Engineer: The target is the sulfurtransferase TusA from Gammaproteobacteria, and the binder is an antibody Fv.

Target sequence: MAVQPDDVLDACGLPCPLPLLKAKQGLARLKAGQLLEVIATDAGSWRDFETFAEQSIHELVAREERGERFHYWIRKGEEPVS

Starting antibody, heavy and light chains: VH: QVQLVQSGAEVKKPGSSVKVSCKASGGNFAFLVISWVRQAPGQGLEWMGWILPEFGITNYAQKFQGRVIITADESSNTAYMELNSLKSEDTAVYYCAKGSLVISSGGKIYQEGKFKIWGQGTMVTVSS VL: DIVLTQTPLSLPVSLGDQASISCRSSQSLVDKYGDNYLHWYLQKPGQSPKLLIYKASNRKSGVPDRFSGSGSGTDFTLKISRVEAEDLGVYFCSQDLGESPVTFGAGTKLELK

Modelled complex:
Amino acid sequence: MAVQPDDVLDACGLPCPLPLLKAKQGLARLKAGQLLEVIATDAGSWRDFETFAEQSIHELVAREERGERFHYWIRKGEEPVS
Amino acid sequence: QVQLVQSGAEVKKPGSSVKVSCKASGGNFAFLVISWVRQAPGQGLEWMGWILPEFGITNYAQKFQGRVIITADESSNTAYMELNSLKSEDTAVYYCAKGSLVISSGGKIYQEGKFKIWGQGTMVTVSS
Amino acid sequence: DIVLTQTPLSLPVSLGDQASISCRSSQSLVDKYGDNYLHWYLQKPGQSPKLLIYKASNRKSGVPDRFSGSGSGTDFTLKISRVEAEDLGVYFCSQDLGESPVTFGAGTKLELK
């Protein structure tokens, strides 16, 4: 894809839930609307990132199975203003 | 949060065409996937197709293949659905809805149609 | 295309009743990861559909816990433990398994007796 993420997190080799925990940290460093790409190898991440997005302000805009690797593109949601 | 705002209601004659717009606003629009779904009065929902505007990739339901054209203008983040050769059974509310992108092994592209964000709907009435 | 058959098509209730709506799929909706790609929507008059339950049993954020989804494979159920006035409307099941076209059930109208 031609789209460039604002940051890339390499979570390969990490067992669940570590890819998700690191993704939360990565998203905390981004501004609303920015895009984080997460790369993981644990297949449990496929469901974990969907569940995370559904329970948060963030959006899982795309995911990809690429061989033994999984790619997730997560858009940081806009924090509510007081 | 992404919002979808559609163009206004239309009244059309049989044999004519309609083009409904769906403007996406808010947030980064990377990997935006827009589906079109219609609902005839008092009836269920019918998926028509989707577009990935960034690359102009489209997928149409077989029922509408040859009659529907889904396009997009990336500069305005607006998708369009054009339905040709209108008949009375095309009278319906037309919705756009935001899906998400899946790329499977082998590079196949498809949408996840768990639709959390919908446009407000556009009523299209086809009558003589 | 994958056909979804909802029963009943009309479900009259009194407020406070339990409600149960069935959705049967013409083929299994389970993917290779064990997830069931069956979702439930509520559509109130004059409104767009709103997602309630995704992947058979997961409540969307903000959906009351009186809503529950269950089932696997081809047979799915949506239950409402105590119907409230805001729950009235038409419920649709939907599937988005893999590359198949998205399809919807015909809907179940939840209405007062």

Whether a swap strengthens, weakens or preserves binding was judged by computation, and the structures are modelled too, so nothing here is a measurement.

Engineer: Take the light-chain pair D35N and S61I, made together. What do those residues do beforehand?

Analyst: Counting sequentially along each chain, light-chain Asp35 is in CDR-L1, where it forms a salt bridge with target Arg47 and sits near the like-charged target Glu50. Light-chain Ser61, in CDR-L2, only grazes target Glu54. The double variant is predicted to be strongly deleterious, so the starting design stands. The model gives no reliable placement for the new side chains. Asn35 has no charge to pair with Arg47, which may contribute, but the two swaps can't be separated.

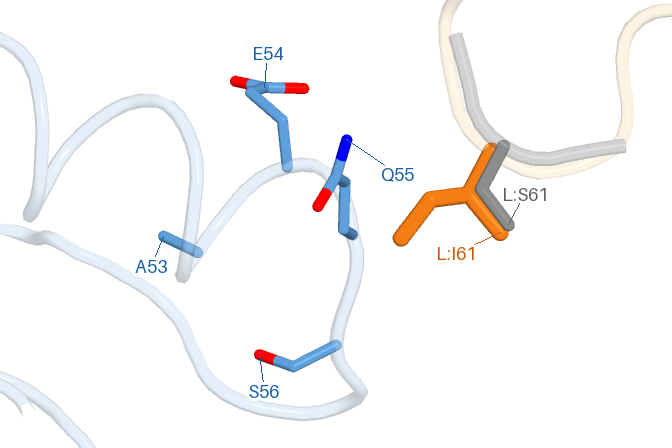
Light-chain S61I laid onto the earlier design's pose, with the old side chain in gray, the new one in orange and target residues Ala53, Glu54, Gln55 and Ser56 in blue. Throughout, dashed lines are the polar contacts of just the one model drawn; the text follows the consensus of the predictions, so the two can differ.

Engineer: Next, heavy-chain L101I together with light-chain K55N.

Analyst: Heavy-chain Leu101, in CDR-H3, packs against target Ala62 and shares backbone hydrogen bonds with target Val61 and Arg63. Light-chain Lys55, in CDR-L2, forms a salt bridge with target Glu50, with target Arg63 also close by. This pair is predicted to bind much more weakly, and the starting design remains the best design so far. Again, no trustworthy pose shows the new contacts. K55N removes a positive charge facing an acidic residue, a plausible cost, though L101I may share the blame.

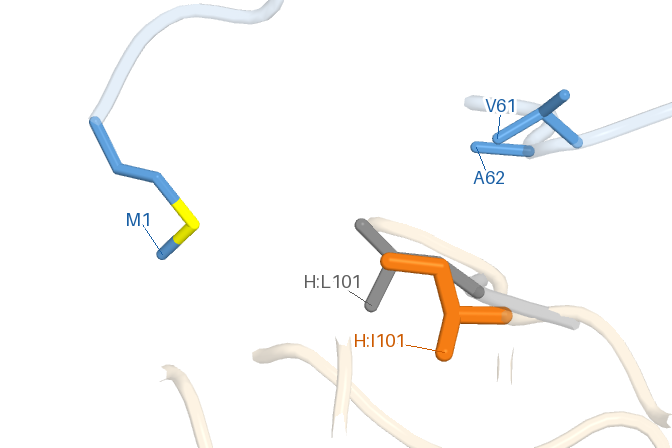
Heavy-chain L101I beside target residues Met1, Val61 and Ala62.

Engineer: What about a single swap in CDR-H3, heavy-chain K114Y?

Analyst: Lys114 forms salt bridges with target Glu50 and Glu54 and lies against Glu54. Tyrosine here is predicted to be deleterious, and the variant is not carried forward. Its pose is too uncertain to read contacts from. The likely reason is charge: tyrosine offers an aromatic ring, but no positive charge for two acidic neighbours.

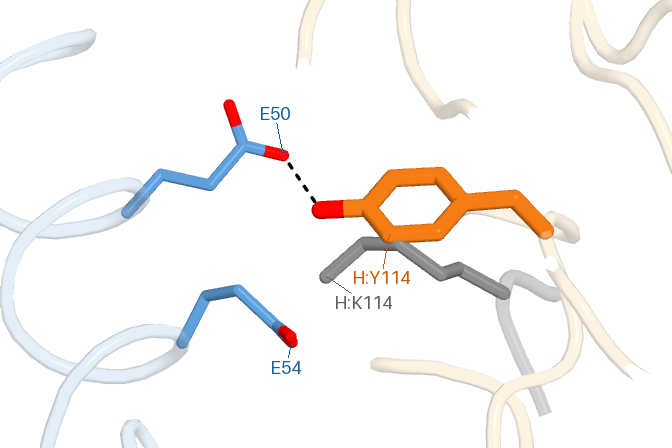
Heavy-chain K114Y near target residues Glu50 and Glu54.

Engineer: Now CDR-H1, with heavy-chain F31K.

Analyst: Phe31 sits in a largely hydrophobic patch, against target Met1, Val3, Val61, Ala62 and Trp73. The lysine variant is predicted to bind more weakly, so the starting design is kept. The model doesn't place Lys31 with confidence. A charged side chain is probably a poor substitute for an aromatic one among so many nonpolar neighbours.

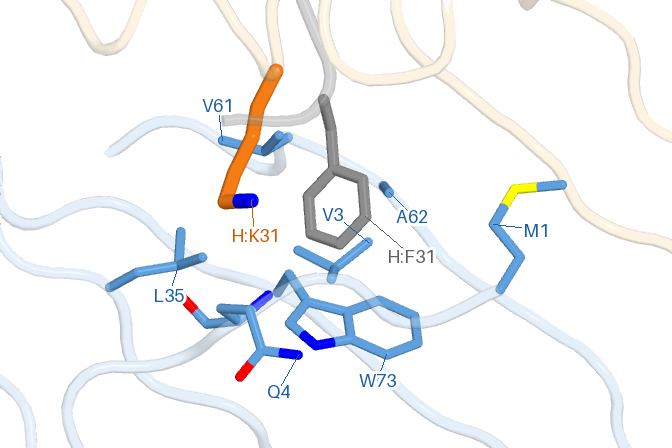
Heavy-chain F31K among target residues Met1, Val3, Gln4, Leu35, Val61, Ala62 and Trp73.

Engineer: At the same position, does F31S behave differently? Serine carries no charge.

Analyst: The starting contacts are the same hydrophobic ones. The prediction for serine is strongly deleterious, and the best design so far is unchanged. There is no dependable pose for this variant either. Serine is small and polar, so it probably can't replace the nonpolar surface that phenylalanine buries. Since lysine is also disfavoured, charge alone is not the issue at this position.

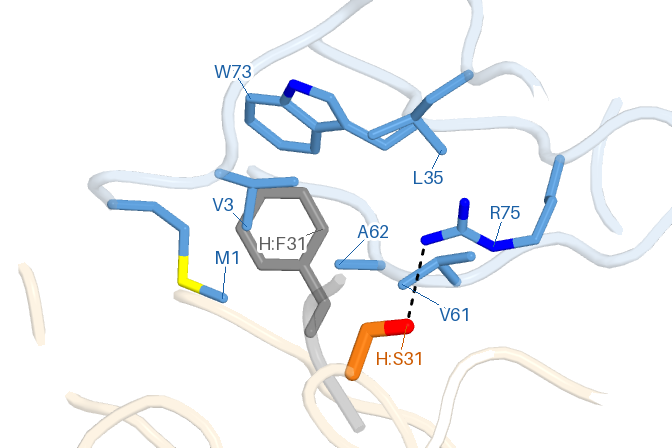
Heavy-chain F31S with target residues Met1, Val3, Leu35, Val61, Ala62, Trp73 and Arg75.

Engineer: On the light chain, consider Y37R in CDR-L1.

Analyst: Tyr37 has only slight contact with target Trp46 and Arg63. Replacing it with arginine is predicted to be highly beneficial, and this variant becomes the best design so far. Arg37 forms a salt bridge with target Glu50, although it also lies near the like-charged target Arg63. The gain plausibly comes from giving an acidic residue a positive partner where the tyrosine did little.

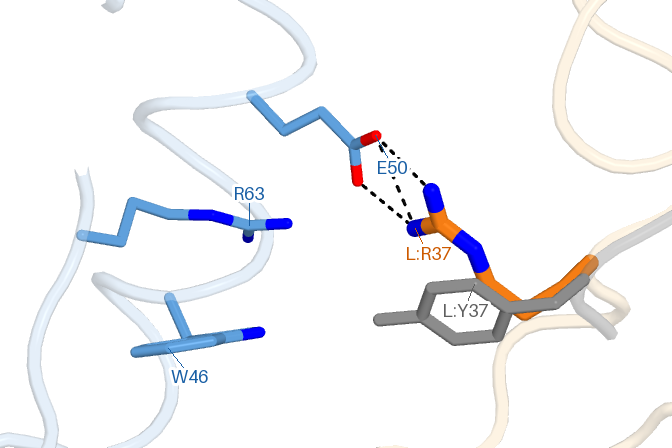
Light-chain Y37R near target residues Trp46, Glu50 and Arg63.

Engineer: With Arg37 in place, what happens with light-chain Y54R?

Analyst: Tyr54 is a framework residue next to CDR-L2. It packs against target Glu54 and hydrogen-bonds to target Gln55. The variant is predicted to be deleterious and is set aside. Arg54 still lies against Glu54 and gains a salt bridge with it, but the hydrogen bond to Gln55 is gone. Across the interface, heavy-chain Phe31 also loses its packing on target Val61 and Ala62. One added charge pair apparently doesn't repay those losses.

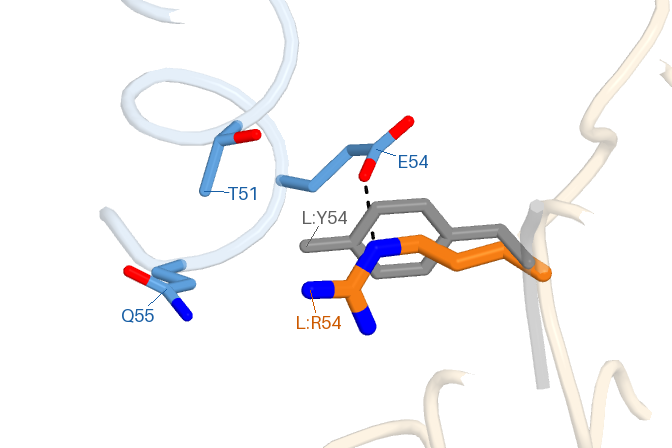
Light-chain Y54R beside target residues Thr51, Glu54 and Gln55.

Engineer: Back to CDR-H1, where heavy-chain A30D puts an acid next to Phe31.

Analyst: Ala30 makes a small nonpolar contact with target Val3. With aspartate, the design is predicted to bind more weakly, so Ala30 stays. Asp30 still touches Val3, and its backbone gains a hydrogen bond to target Arg75, so the contact list alone doesn't account for the drop. One possibility is the cost of holding a charged group against a nonpolar valine.

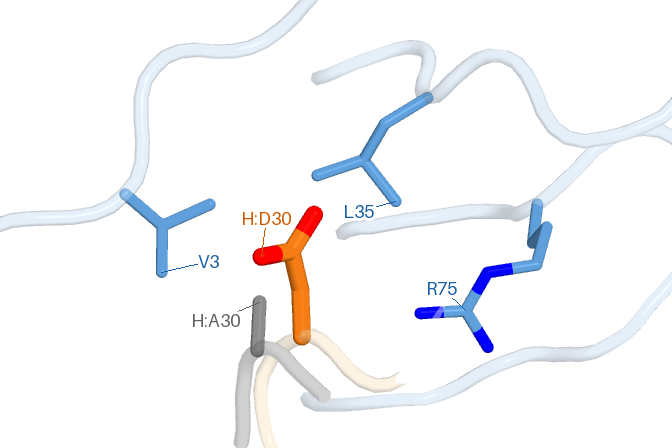
Heavy-chain A30D with target residues Val3, Leu35 and Arg75.

Engineer: Light-chain position 55 comes up again, this time as K55R.

Analyst: In the best design so far, Lys55 packs on target Glu50 and forms a salt bridge with it, with target Arg47 nearby. The arginine variant is predicted to be beneficial and is carried forward. Arg55 keeps the salt bridge, adds a hydrogen bond to target Thr51 and packs on Arg47 despite the like charge. Arginine retains the positive charge and has more hydrogen-bonding capacity than lysine, which fits the extra contact.

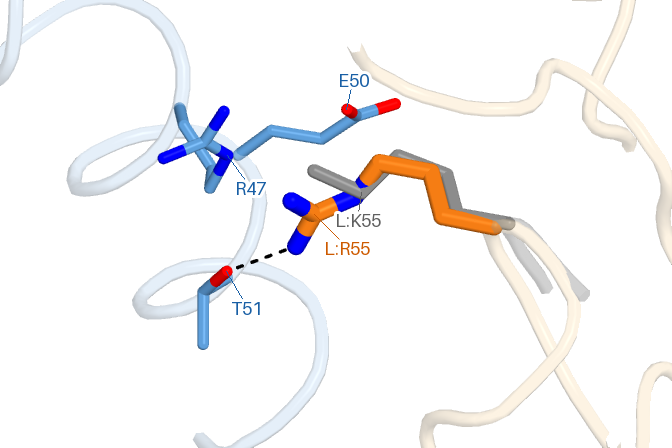
Light-chain K55R near target residues Arg47, Glu50 and Thr51.

Engineer: Two heavy-chain swaps at once: E54N in CDR-H2 and E112H in CDR-H3.

Analyst: Heavy-chain Glu54 just brushes target Ala2 and Val3. Glu112 forms a salt bridge with target Arg63, though it sits close to the like-charged target Glu50. Together the swaps are predicted to be strongly deleterious, and neither is kept. Asn54 has no lasting target contact, while His112 retains only a hydrogen bond to Arg63. Losing the negative charge opposite Arg63 is a reasonable suspect, but the pair doesn't isolate it.

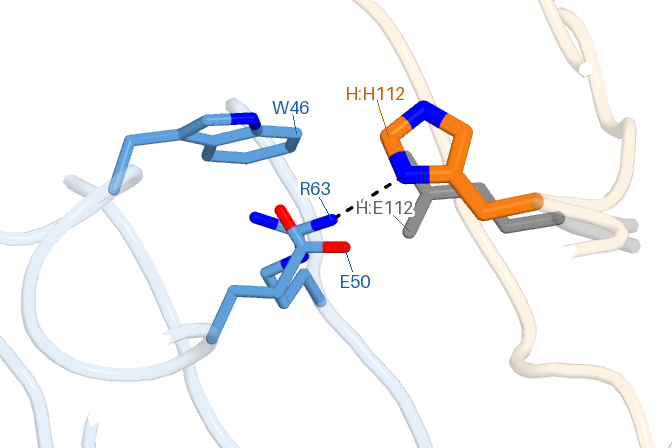
Heavy-chain E112H near target residues Trp46, Glu50 and Arg63.

Engineer: Heavy-chain Lys114 was tried as tyrosine. How does K114M compare?

Analyst: Lys114 packs on target Glu50 and Glu54 and forms salt bridges with both. Methionine is predicted to bind much more weakly, so the lysine remains. Met114 still packs against both glutamates, but the salt bridges vanish. That points to the positive charge, rather than the bulk of the side chain, as the feature that matters, in keeping with the tyrosine result.

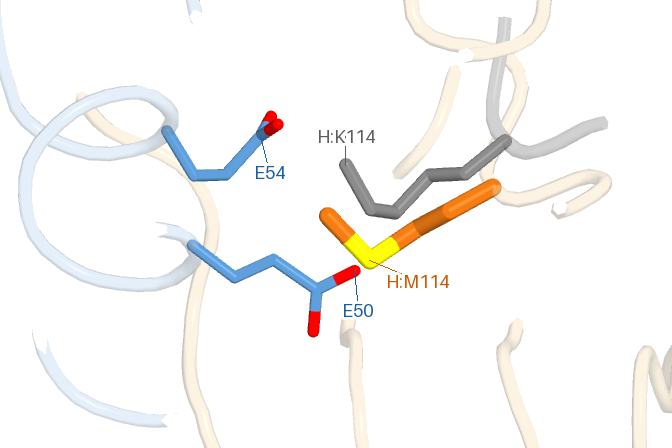
Heavy-chain K114M beside target residues Glu50 and Glu54.

Engineer: In CDR-L3, what does light-chain E99D do?

Analyst: Glu99 has no steady contact with the target. The swap is predicted to be neutral, and the best design so far stays as it was. Asp99 doesn't reach the target either. A shorter side chain of the same charge, away from the contact surface, would be expected to change little.

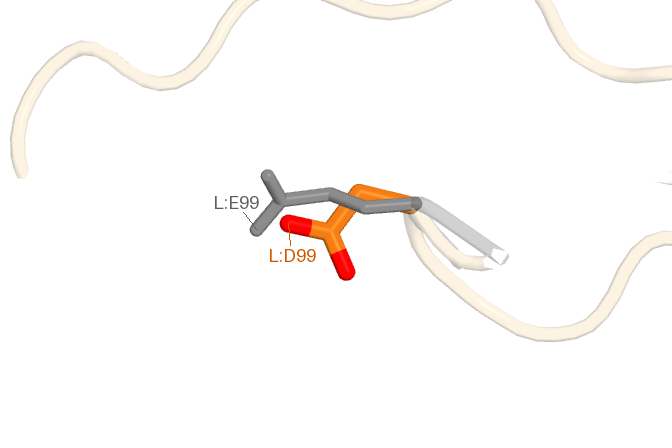
Light-chain E99D, with no target residue close enough to be drawn.

Engineer: Another CDR-H3 lysine: heavy-chain K116Y.

Analyst: In the best design so far, the side chain of Lys116 hydrogen-bonds to the backbone of target Ala53. The tyrosine variant is predicted to be deleterious and goes no further. Tyr116 turns to target Glu59, packing on it and forming a hydrogen bond, while the bond to Ala53 is lost. With target Glu54 and Glu59 in the neighbourhood, giving up a positive charge is a likely part of the cost.

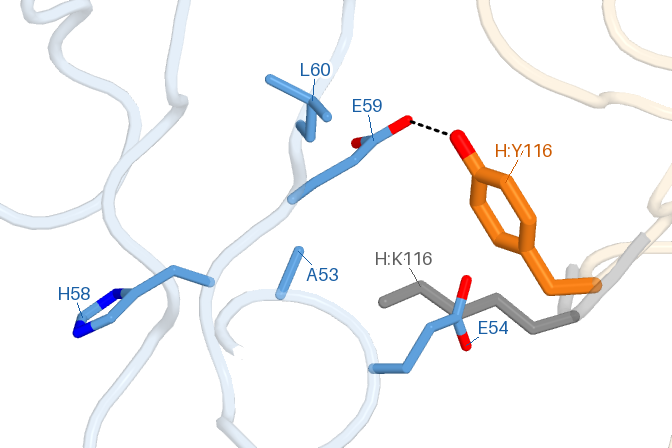
Heavy-chain K116Y with target residues Ala53, Glu54, His58, Glu59 and Leu60.

Engineer: What about light-chain K60H, in CDR-L2?

Analyst: Lys60 lies at the margin, lightly touching target Glu54 and Gln55. Histidine there is predicted to bind more weakly, and Lys60 is retained. His60 keeps the faint contact with Glu54 but not the one with Gln55. Histidine is mostly uncharged at neutral pH, so a weaker attraction to Glu54 is one possible reason.

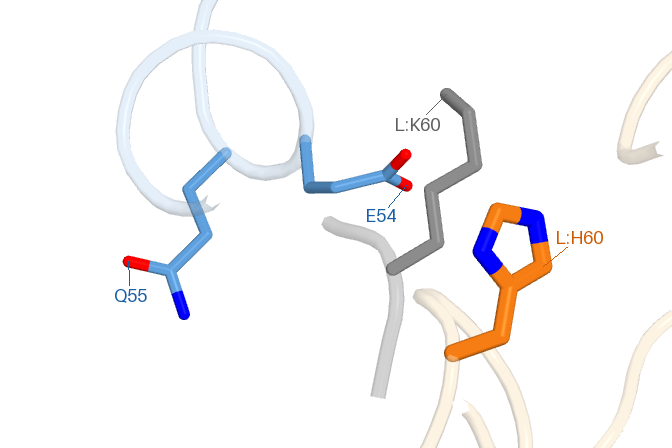
Light-chain K60H near target residues Glu54 and Gln55.

Engineer: Heavy-chain position 112 again, now alone, as E112R.

Analyst: Glu112 has its salt bridge with target Arg63 and its like-charged neighbour, target Glu50. Reversing the charge is predicted to be deleterious, so the glutamate stays. Arg112 now sits close to Arg63 with no salt bridge to either neighbour. Replacing an attraction with a repulsion is the simplest explanation.

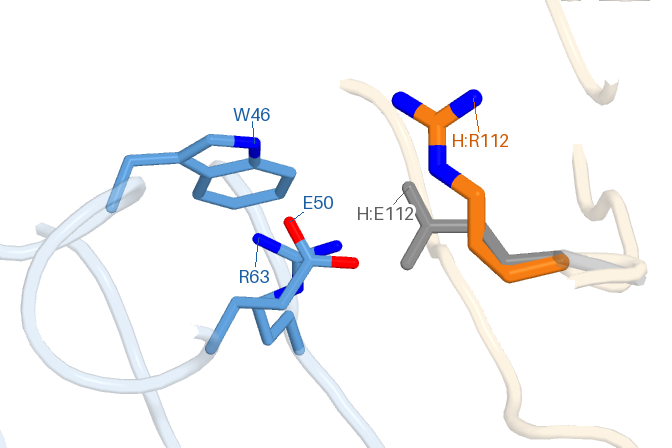
Heavy-chain E112R near target residues Trp46, Glu50 and Arg63.

Engineer: And light-chain K60R, back at the CDR-L2 margin?

Analyst: The starting point is the same light touch on target Glu54 and Gln55. This variant is predicted to be neutral, and Lys60 stays in the best design so far. Arg60 makes the same faint contacts. Both side chains are positively charged, which probably explains why so little changes.

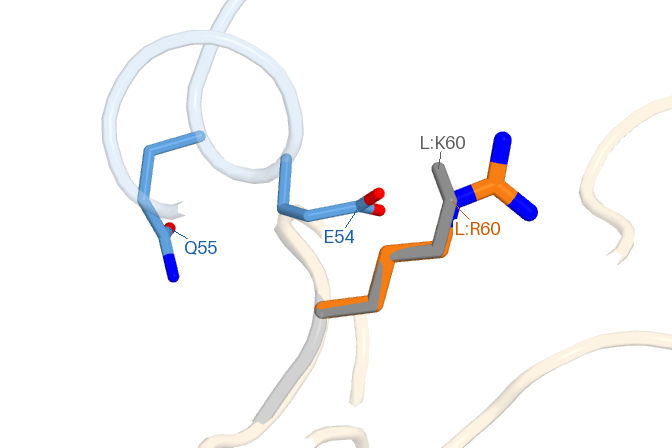
Light-chain K60R beside target residues Glu54 and Gln55.

Engineer: Light-chain D35S and R59G together: what do they replace?

Analyst: Asp35 packs on target Arg47 and forms a salt bridge with it. Arg59, in CDR-L2, bonds to target Gln55 through its backbone. The double variant is predicted to preserve binding, and it is not adopted. Ser35 merely skims Arg47, while Gly59 keeps the bond to Gln55, as a backbone contact can survive loss of the side chain. The contacts don't explain why losing the Asp35 salt bridge goes unpunished here.

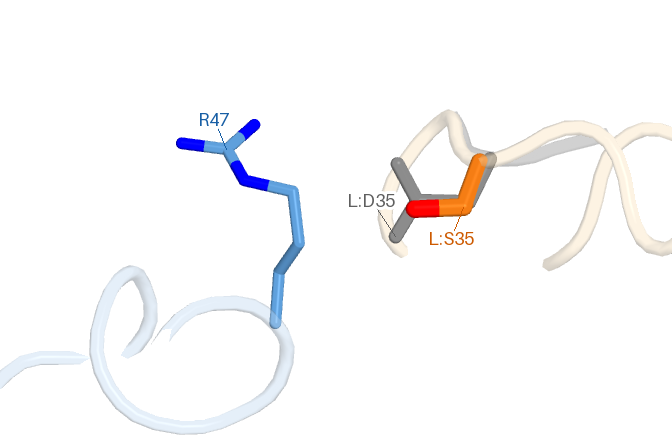
Light-chain D35S near target residue Arg47.

Engineer: Consider two heavy-chain swaps, F29L in CDR-H1 and S105R in CDR-H3.

Analyst: Phe29 has no steady target contact, and Ser105 contributes a backbone hydrogen bond to target Glu65. The pair is predicted to be beneficial and becomes the best design so far. Arg105 keeps the backbone bond, and its side chain adds packing and a salt bridge with Glu65 plus a hydrogen bond to the backbone of target Gly67. Leu29 only skirts target Arg75. Nearby, heavy-chain Asn28 gains hydrogen bonds to target Gln4 and Asp6. The new charge pairing at Glu65 is a likely contributor, but F29L was never tested apart from it.

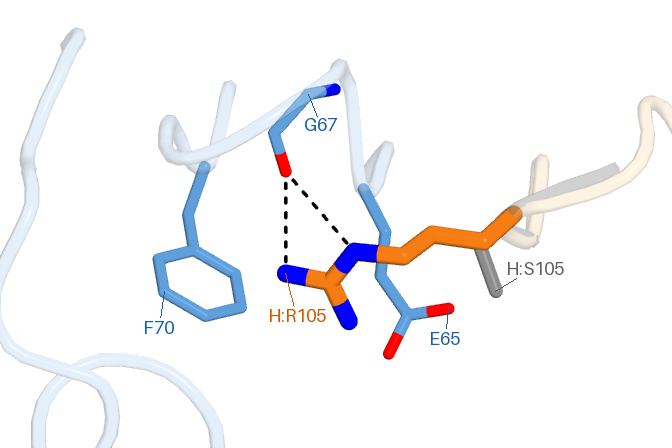
Heavy-chain S105R near target residues Glu65, Gly67 and Phe70.

Engineer: Which design finishes best, and what does it carry?

Analyst: That last variant does. It combines light-chain Y37R and K55R with heavy-chain F29L and S105R, and is predicted to bind much more tightly than the starting antibody.

Final antibody, heavy and light chains: VH: QVQLVQSGAEVKKPGSSVKVSCKASGGNLAFLVISWVRQAPGQGLEWMGWILPEFGITNYAQKFQGRVIITADESSNTAYMELNSLKSEDTAVYYCAKGSLVISRGGKIYQEGKFKIWGQGTMVTVSS VL: DIVLTQTPLSLPVSLGDQASISCRSSQSLVDKYGDNRLHWYLQKPGQSPKLLIYRASNRKSGVPDRFSGSGSGTDFTLKISRVEAEDLGVYFCSQDLGESPVTFGAGTKLELK

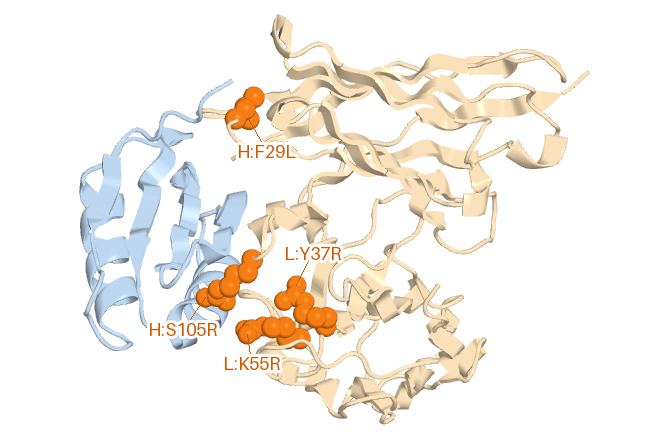
The whole final complex, with the target in pale blue, the binder in pale orange and the side chains that differ from the start as orange spheres.

Engineer: So what does this target want from a binder?

Analyst: The predictions favor positive side chains facing its acidic residues. Heavy-chain Lys114 and Lys116, with light-chain Arg37 and Arg55, serve the region around target Glu50 and Glu54. Uncharged replacements at heavy-chain 114 and 116 are all disfavoured. Heavy-chain Arg105 appears to do a similar job at target Glu65, with the doubt that it arrived alongside F29L. At light-chain 60, lysine and arginine are interchangeable, while histidine is worse.

The target's own arginines call for the opposite. Heavy-chain 112 should stay acidic opposite target Arg63, and a positive residue there is best avoided. Light-chain Asp35 is less clear: one pair containing a swap there is harmful, another neutral.

Heavy-chain 31 needs a large aromatic side chain for the nonpolar patch around target Val3, Val61, Ala62 and Trp73; lysine and serine both fail in the predictions. Beside it, Ala30 is better left small and uncharged. Light-chain Tyr54 is also worth keeping, since even an arginine that gains a salt bridge is predicted to be worse. The broader lesson is to match charge where the target is charged, keep nonpolar bulk where it is not, and weigh any new contact against those it displaces.